# Strand and helix contacts in a minibinder against a DUF7684 protein

The starting design was a 63-residue minibinder that laid its first strand and its helix against a DUF7684 domain-containing protein from Burkholderiales.

Target sequence: MGNQVDSTSEVVYLCLNPESELPQLSLGSFRAIVVIELEVSALWQNTVSDWLVSSGCLQMMAWGLGSSSWDDSVDWANISQFDHGDIPDESFVLTSWHEDQSLQEVMHFCKHFADHPFADLRSTLLLHIAHEPREEGICRLYSDA

Starting binder sequence: DRKYKSRILADIEIIEDDETVYNVNITVSDLKTGEVDRYVIQLDTLEDAQLLRFLVSRFVKSQ

Structure prediction before any mutation:
């Protein structure tokens, strides 16, 4: 049996910057690695974070420039979804930021261990925050992690 | 008004030696002082580690 098809996993790459339109995603409940290579305004960061959680993101791993602020932004987006009330377990977004790990280490964790106890995370978004896409390199790095 | 004094990160580290164990690493960062405290809880299964990580994260955000 080859590894040509993995019916339990889908990987999508997307590169965004402040001039990008935010596409509609059809990933169901998903996990995301936010690879940050560009500093952005808080306003746009919050807009992307709102878009992530409203699109179905339930685990977000931030790596790169300002990773802890991306972590905070996604947390606030999740809280705001529910008007600062109780967040249901199946809608609670797990967030982390990774300052002392390589991107490869974060990708390894995501690929093999980034689960959610109340939801099935079958899809992975590699969200690259940059002016220039590096899809082949980032996707290959994820494939090899 | 209530203000966050600390950020808390919970992650999982897998140790594969004679037996595989799962460490839930809890990092508490004081946003005003920059102080960082780290705590480790070792568990025997990934399922337990994932649930503990989830509960810690949920408790922290409910503050």

All structures and binding effects described here were inferred by computation, not observed in experiments.

The binder's strand ran past target residues D71, D72, S96 and W97. Its helix stretched from target F113 across a hydrophobic patch around F92 and L94, next to an acidic loop bearing D86 and D89. Each round mutated the running best, initially this design, and was judged against it.

## Polar contacts on the helix and strand

Round 1 made Q50E in the binder's helix, where the glutamine had hydrogen-bonded to the backbone of target F113. Predicted affinity was lower, and the variant could not be placed reliably. A carboxylate cannot donate a hydrogen bond as the amide can, and nearby target D115 may have repelled it.

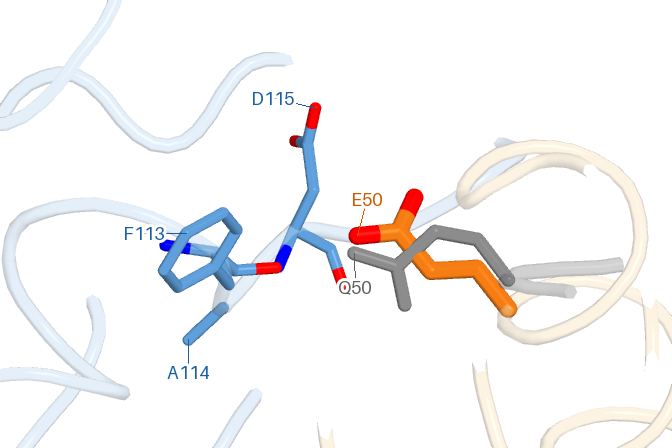
Q50E beside target F113, A114 and D115, with the old side chain gray, the new one orange and target residues blue. In every panel, a dashed line is a polar contact in that particular model; the description keeps to bonds found in a majority of the models.

Round 2 tested R7N on the strand. The arginine had touched target S68, D72 and W97 and formed a salt bridge with D71. The variant outperformed the start by a wide margin in silico and became the running best. N7 lay against target S96 and W97 and hydrogen-bonded to the W97 backbone, while binder K5 paired with target D71 and D72. A compact polar residue probably let the strand settle while leaving the acids to the lysine.

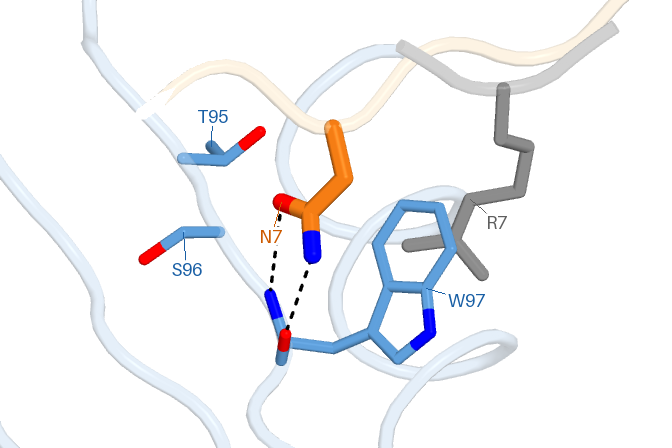
R7N with target T95, S96 and W97, the old binder laid onto the new pose.

Round 3 introduced R53A in the helix, at an arginine that hydrogen-bonded to target Q59 and rested on L94. Predicted affinity was far lower. Alanine made no lasting contact, presumably being too short to reach either partner.

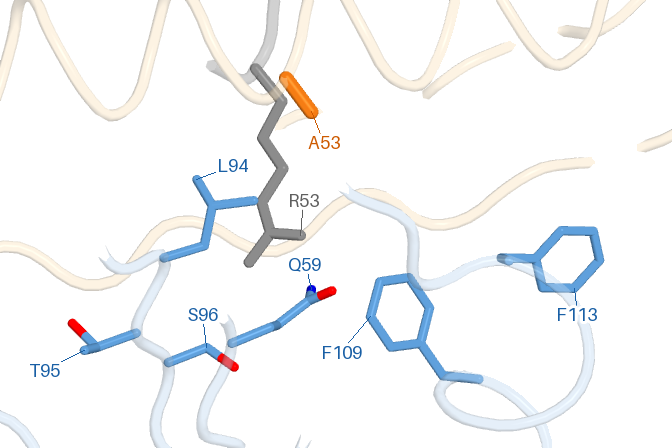
R53A among target Q59, L94, T95, S96, F109 and F113.

Round 4 combined N7F/K61S. Binder N7 had bonded to the target's W97 backbone, while K61, late in the helix, had engaged target D75, F92 and T95. The pair underperformed heavily in silico. The binder shifted, F7 found no steady partner, S61 kept only target F92, and binder K5 lost its salt bridges. Bulk on the strand, lost reach on the helix, or both could have been responsible.

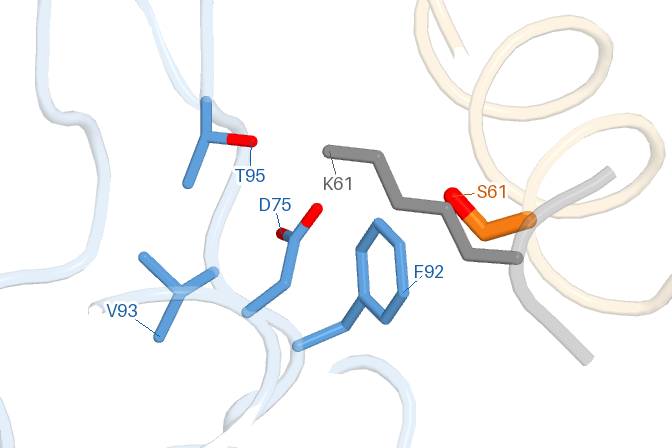
K61S near target D75, F92, V93 and T95.

## Around the target's F109 and F113

Round 5 tried A10M/S57V. On the strand, A10 had grazed target F109 and F113, and on the helix, S57 had rested on target F92. Predicted affinity was lower. M10 reached F109 and V57 added target L94, but binder L9 lost target H98 and F109, and N7 lost S96. The new contacts may have displaced more useful ones.

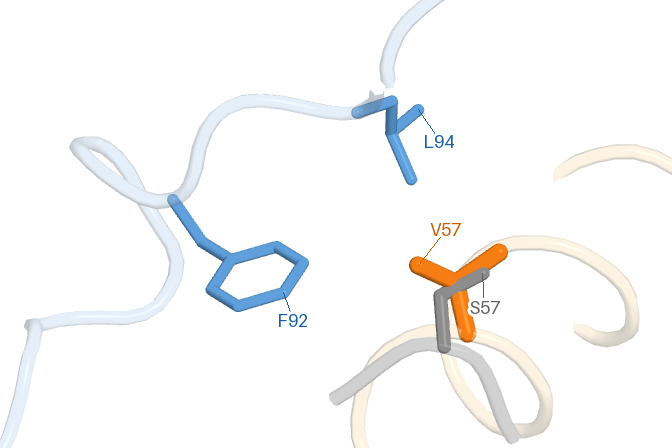
S57V against target F92 and L94.

Round 6 made I12M/L46N, changing a strand residue and a helix residue that both leaned on target F113. Predicted affinity was about the same, and the pair was not carried forward. Both replacements still touched F113, and N46 hydrogen-bonded to its backbone. Contacts lost by binder N7, L9 and D11 may have offset such gains.

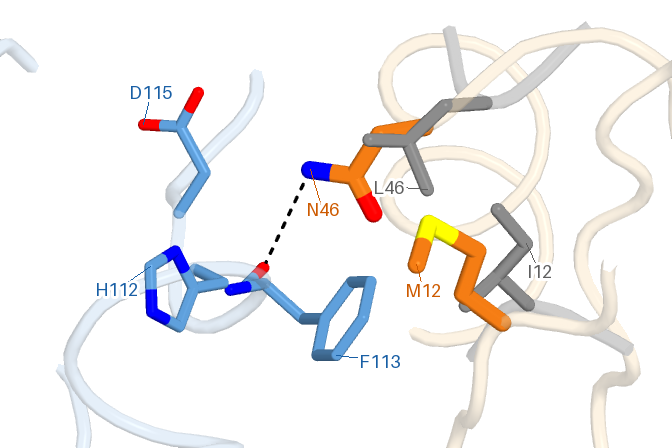
I12M/L46N around target H112, F113 and D115.

Round 7 placed neighboring aromatics on the strand with A10F/D11Y. A10 had brushed target F109 and F113, and D11 had lain against F113. The variant greatly underperformed the running best in silico. Neither ring held a contact, the binder moved, and its N7 lost target S96 and W97. The rings together were probably too bulky for the strand's previous seat.

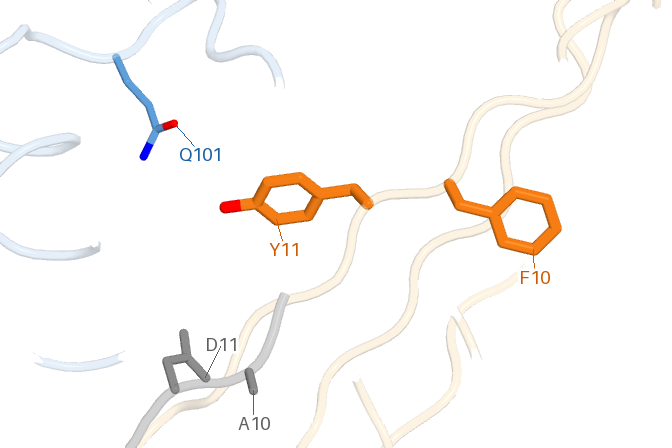
A10F/D11Y near target Q101, the old binder laid onto the new pose.

## The acidic loop and the hydrophobic patch

Round 8 tested R58M in the helix. The arginine had formed salt bridges with target D86 and D89, hydrogen-bonded to the I87 backbone and lain on F92. Predicted affinity was much lower, and no dependable pose emerged. Methionine offers a long nonpolar chain without the charged tip, suggesting that the polar contacts mattered.

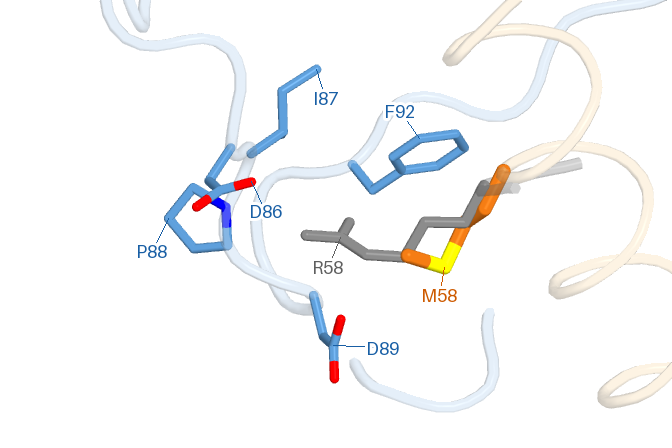
R58M beside target D86, I87, P88, D89 and F92.

Round 9 reversed the charge of the same loop-binding arginine with R58E. This underperformed severely in silico, also leaving the placement uncertain. Besides forfeiting the salt bridges, glutamate probably repelled target D86 and D89.

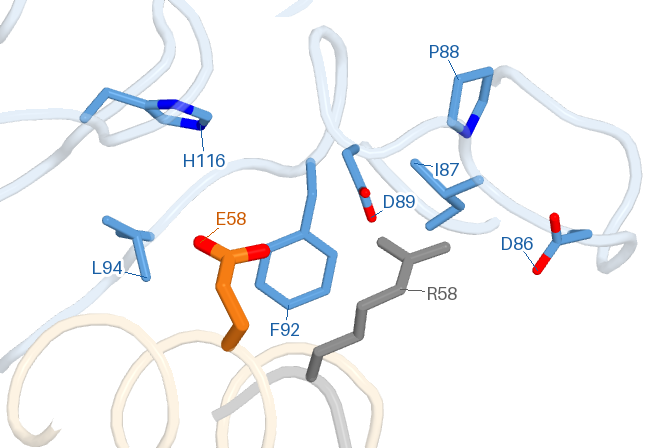
R58E near target D86, I87, D89 and F92, the variant laid onto the earlier design's pose.

Round 10 paired N7W/F54V. Binder N7 had met target S96 and W97, while F54, on the helix, had nestled among target D89, F92, L94, H116, P117 and F118. Predicted affinity was far lower. W7 touched W97 without the backbone hydrogen bond, V54 kept only F92, L94 and P117, and binder R58 lost its bridge to D86. The missing bonds and an underfilled pocket were both plausible causes.

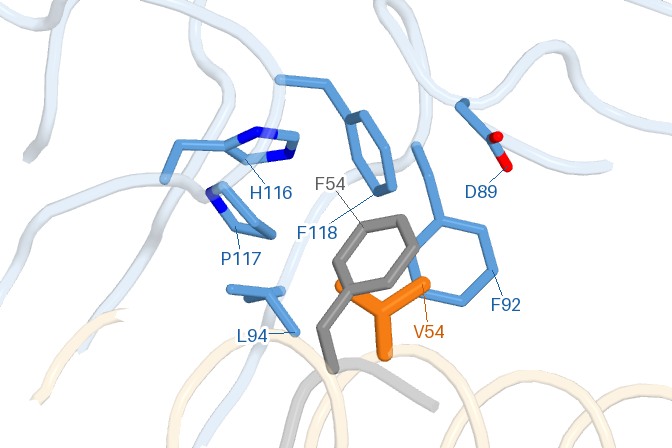
F54V among target D89, F92, L94, H116, P117 and F118.

Round 11 made K5F/F54W, replacing the strand lysine that touched target D71, D72 and W97 and enlarging the ring in that pocket. In silico, the variant underperformed by a large margin and had no trustworthy pose. Tryptophan may have overfilled the pocket, though its effect could not be separated from that of K5F.

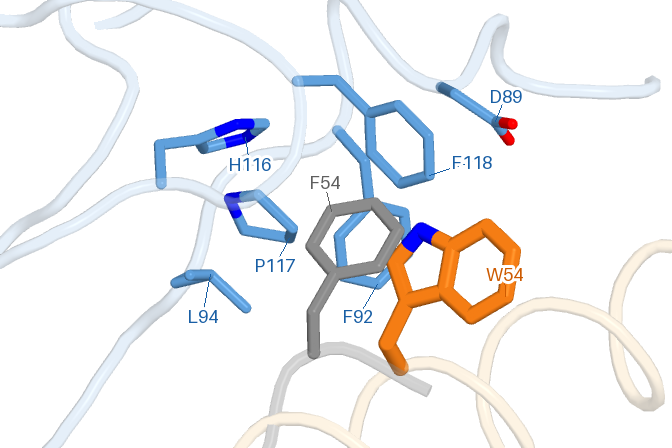
F54W among target D89, F92, L94, H116, P117 and F118.

Round 12 introduced S57R at the helix serine resting on target F92. Predicted affinity was sharply lower, and the complex could not be modelled with confidence. There was probably too little room for a long, charged side chain.

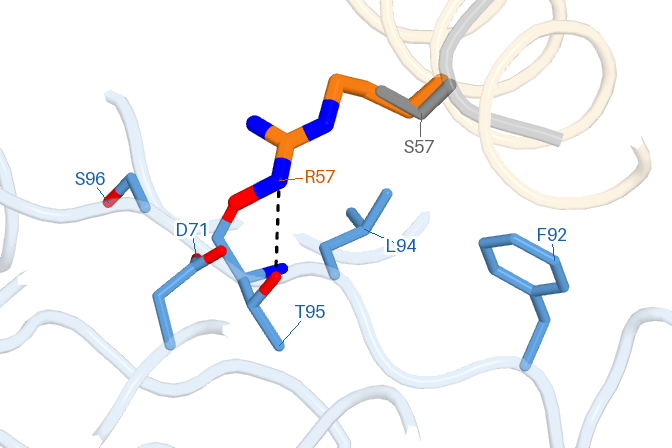
S57R near target D71, F92, L94, T95 and S96.

## Along the strand and the helix face

Round 13 tested I12S, at the strand isoleucine touching target F113. Predicted affinity was higher, making this the running best. Serine touched the same residue, so the contacts did not explain the gain.

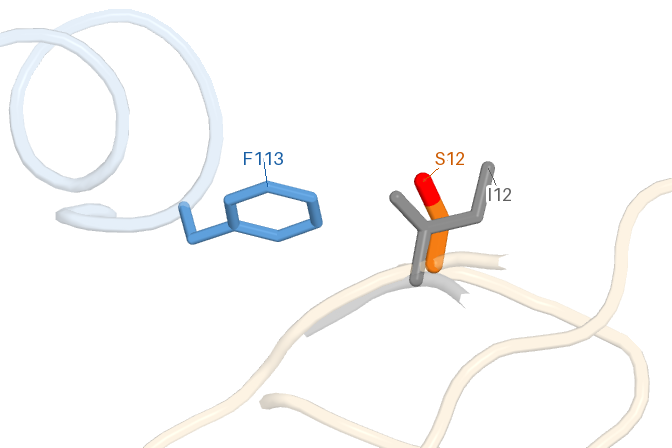
I12S beside target F113.

Round 14 made L9Y, where the strand leucine had met target H98 and F109. The variant underperformed in silico. Tyrosine kept only H98, and binder L51 lost target P117. The longer, rigid side chain may have fitted less well than leucine.

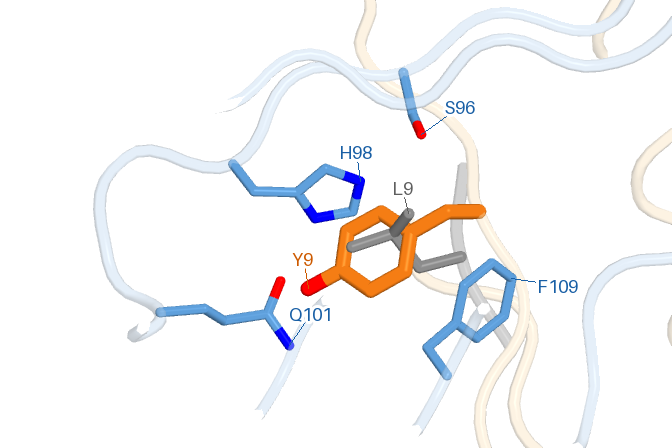
L9Y with target S96, H98, Q101 and F109.

Round 15 combined A10I/K61L. Binder A10 now rested on target F113, while K61 touched F92, paired with D75 and hydrogen-bonded to T95. The variant outperformed the running best in silico and replaced it. I10 stayed on F113, L61 lay against target D75, I79 and F92, and binder R2 gained target W76. Nonpolar contact may have more than repaid the lost polar bonds, although neither mutation was tested alone.

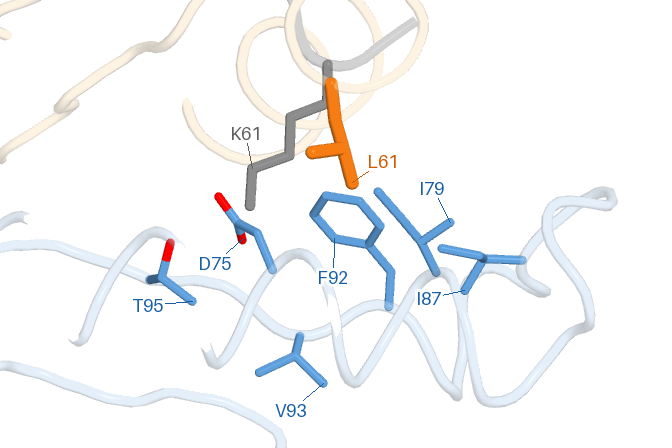
K61L among target D75, I79, I87, F92, V93 and T95.

Round 16 tried D11W/F54I. Binder D11 had only skimmed target F113, whereas F54 filled the pocket between target F92 and F118. Predicted affinity was far lower, with no reliable placement. Isoleucine, like valine, probably could not replace the flat ring, but the bulky W11 may also have contributed.

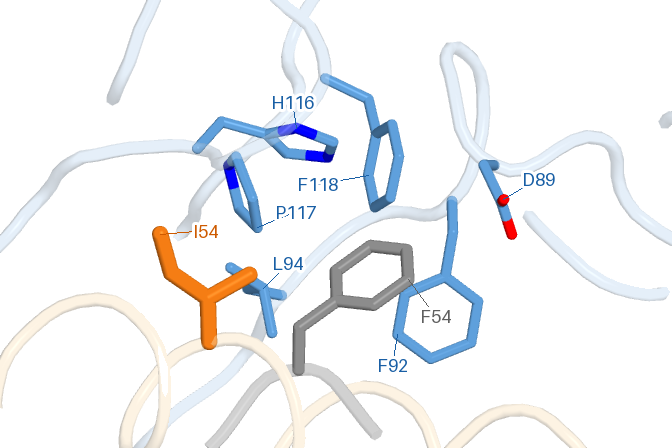
F54I with target D89, F92, L94, H116, P117 and F118, the variant laid onto the earlier design's pose.

Round 17 made K5T on the strand. The lysine had hydrogen-bonded to target S68, paired with D72 and touched W97. Predicted affinity was essentially unchanged, and the lysine was retained. Threonine only brushed target D71 and W97, suggesting that the lysine's bonds brought little net benefit in this design, perhaps because water competed for them.

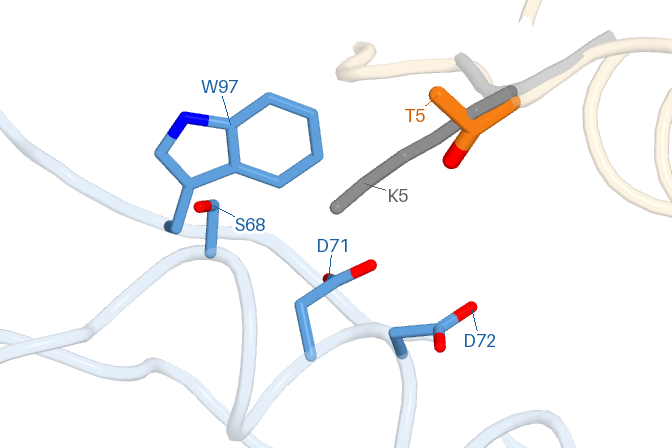
K5T near target S68, D71, D72 and W97.

## The whole interface

The best design overall came from round 15 and carried R7N/A10I/I12S/K61L. Its predicted affinity was far higher than that of the start, and its interface was modelled with confidence.

Final binder sequence: DRKYKSNILIDSEIIEDDETVYNVNITVSDLKTGEVDRYVIQLDTLEDAQLLRFLVSRFVLSQ

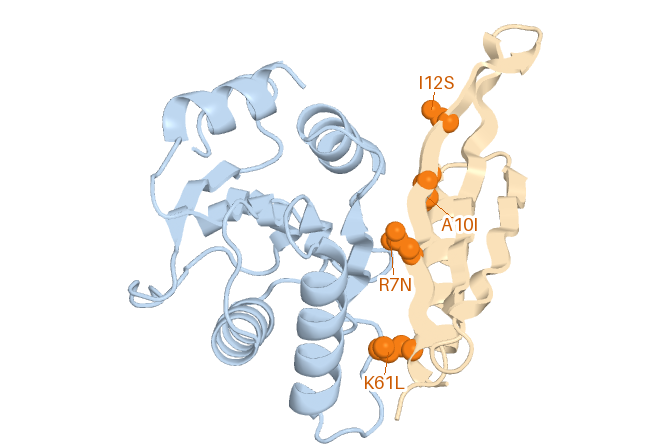
The final complex, with the target pale blue, the binder pale orange and side chains that differ from the start as orange spheres.

On the binder's helix, the predictions favored phenylalanine at 54 for the hydrophobic pocket, arginine at 58 for the acidic loop, arginine at 53 for target Q59, and glutamine at 50 for the target's F113 backbone. They also favored a small serine at 57, and leucine at 61 when paired with isoleucine at 10. On the strand, they preferred a compact asparagine at 7 beside target W97, leucine at 9 and serine at 12, while position 5 tolerated threonine.

The predictions disfavored acids at binder positions 50 and 58, loss of either helix arginine, arginine at 57 and tyrosine at 9. Every variant that replaced F54 or put an aromatic at 5, 7, 10 or 11 also underperformed in silico, though those mutations were tested only in pairs.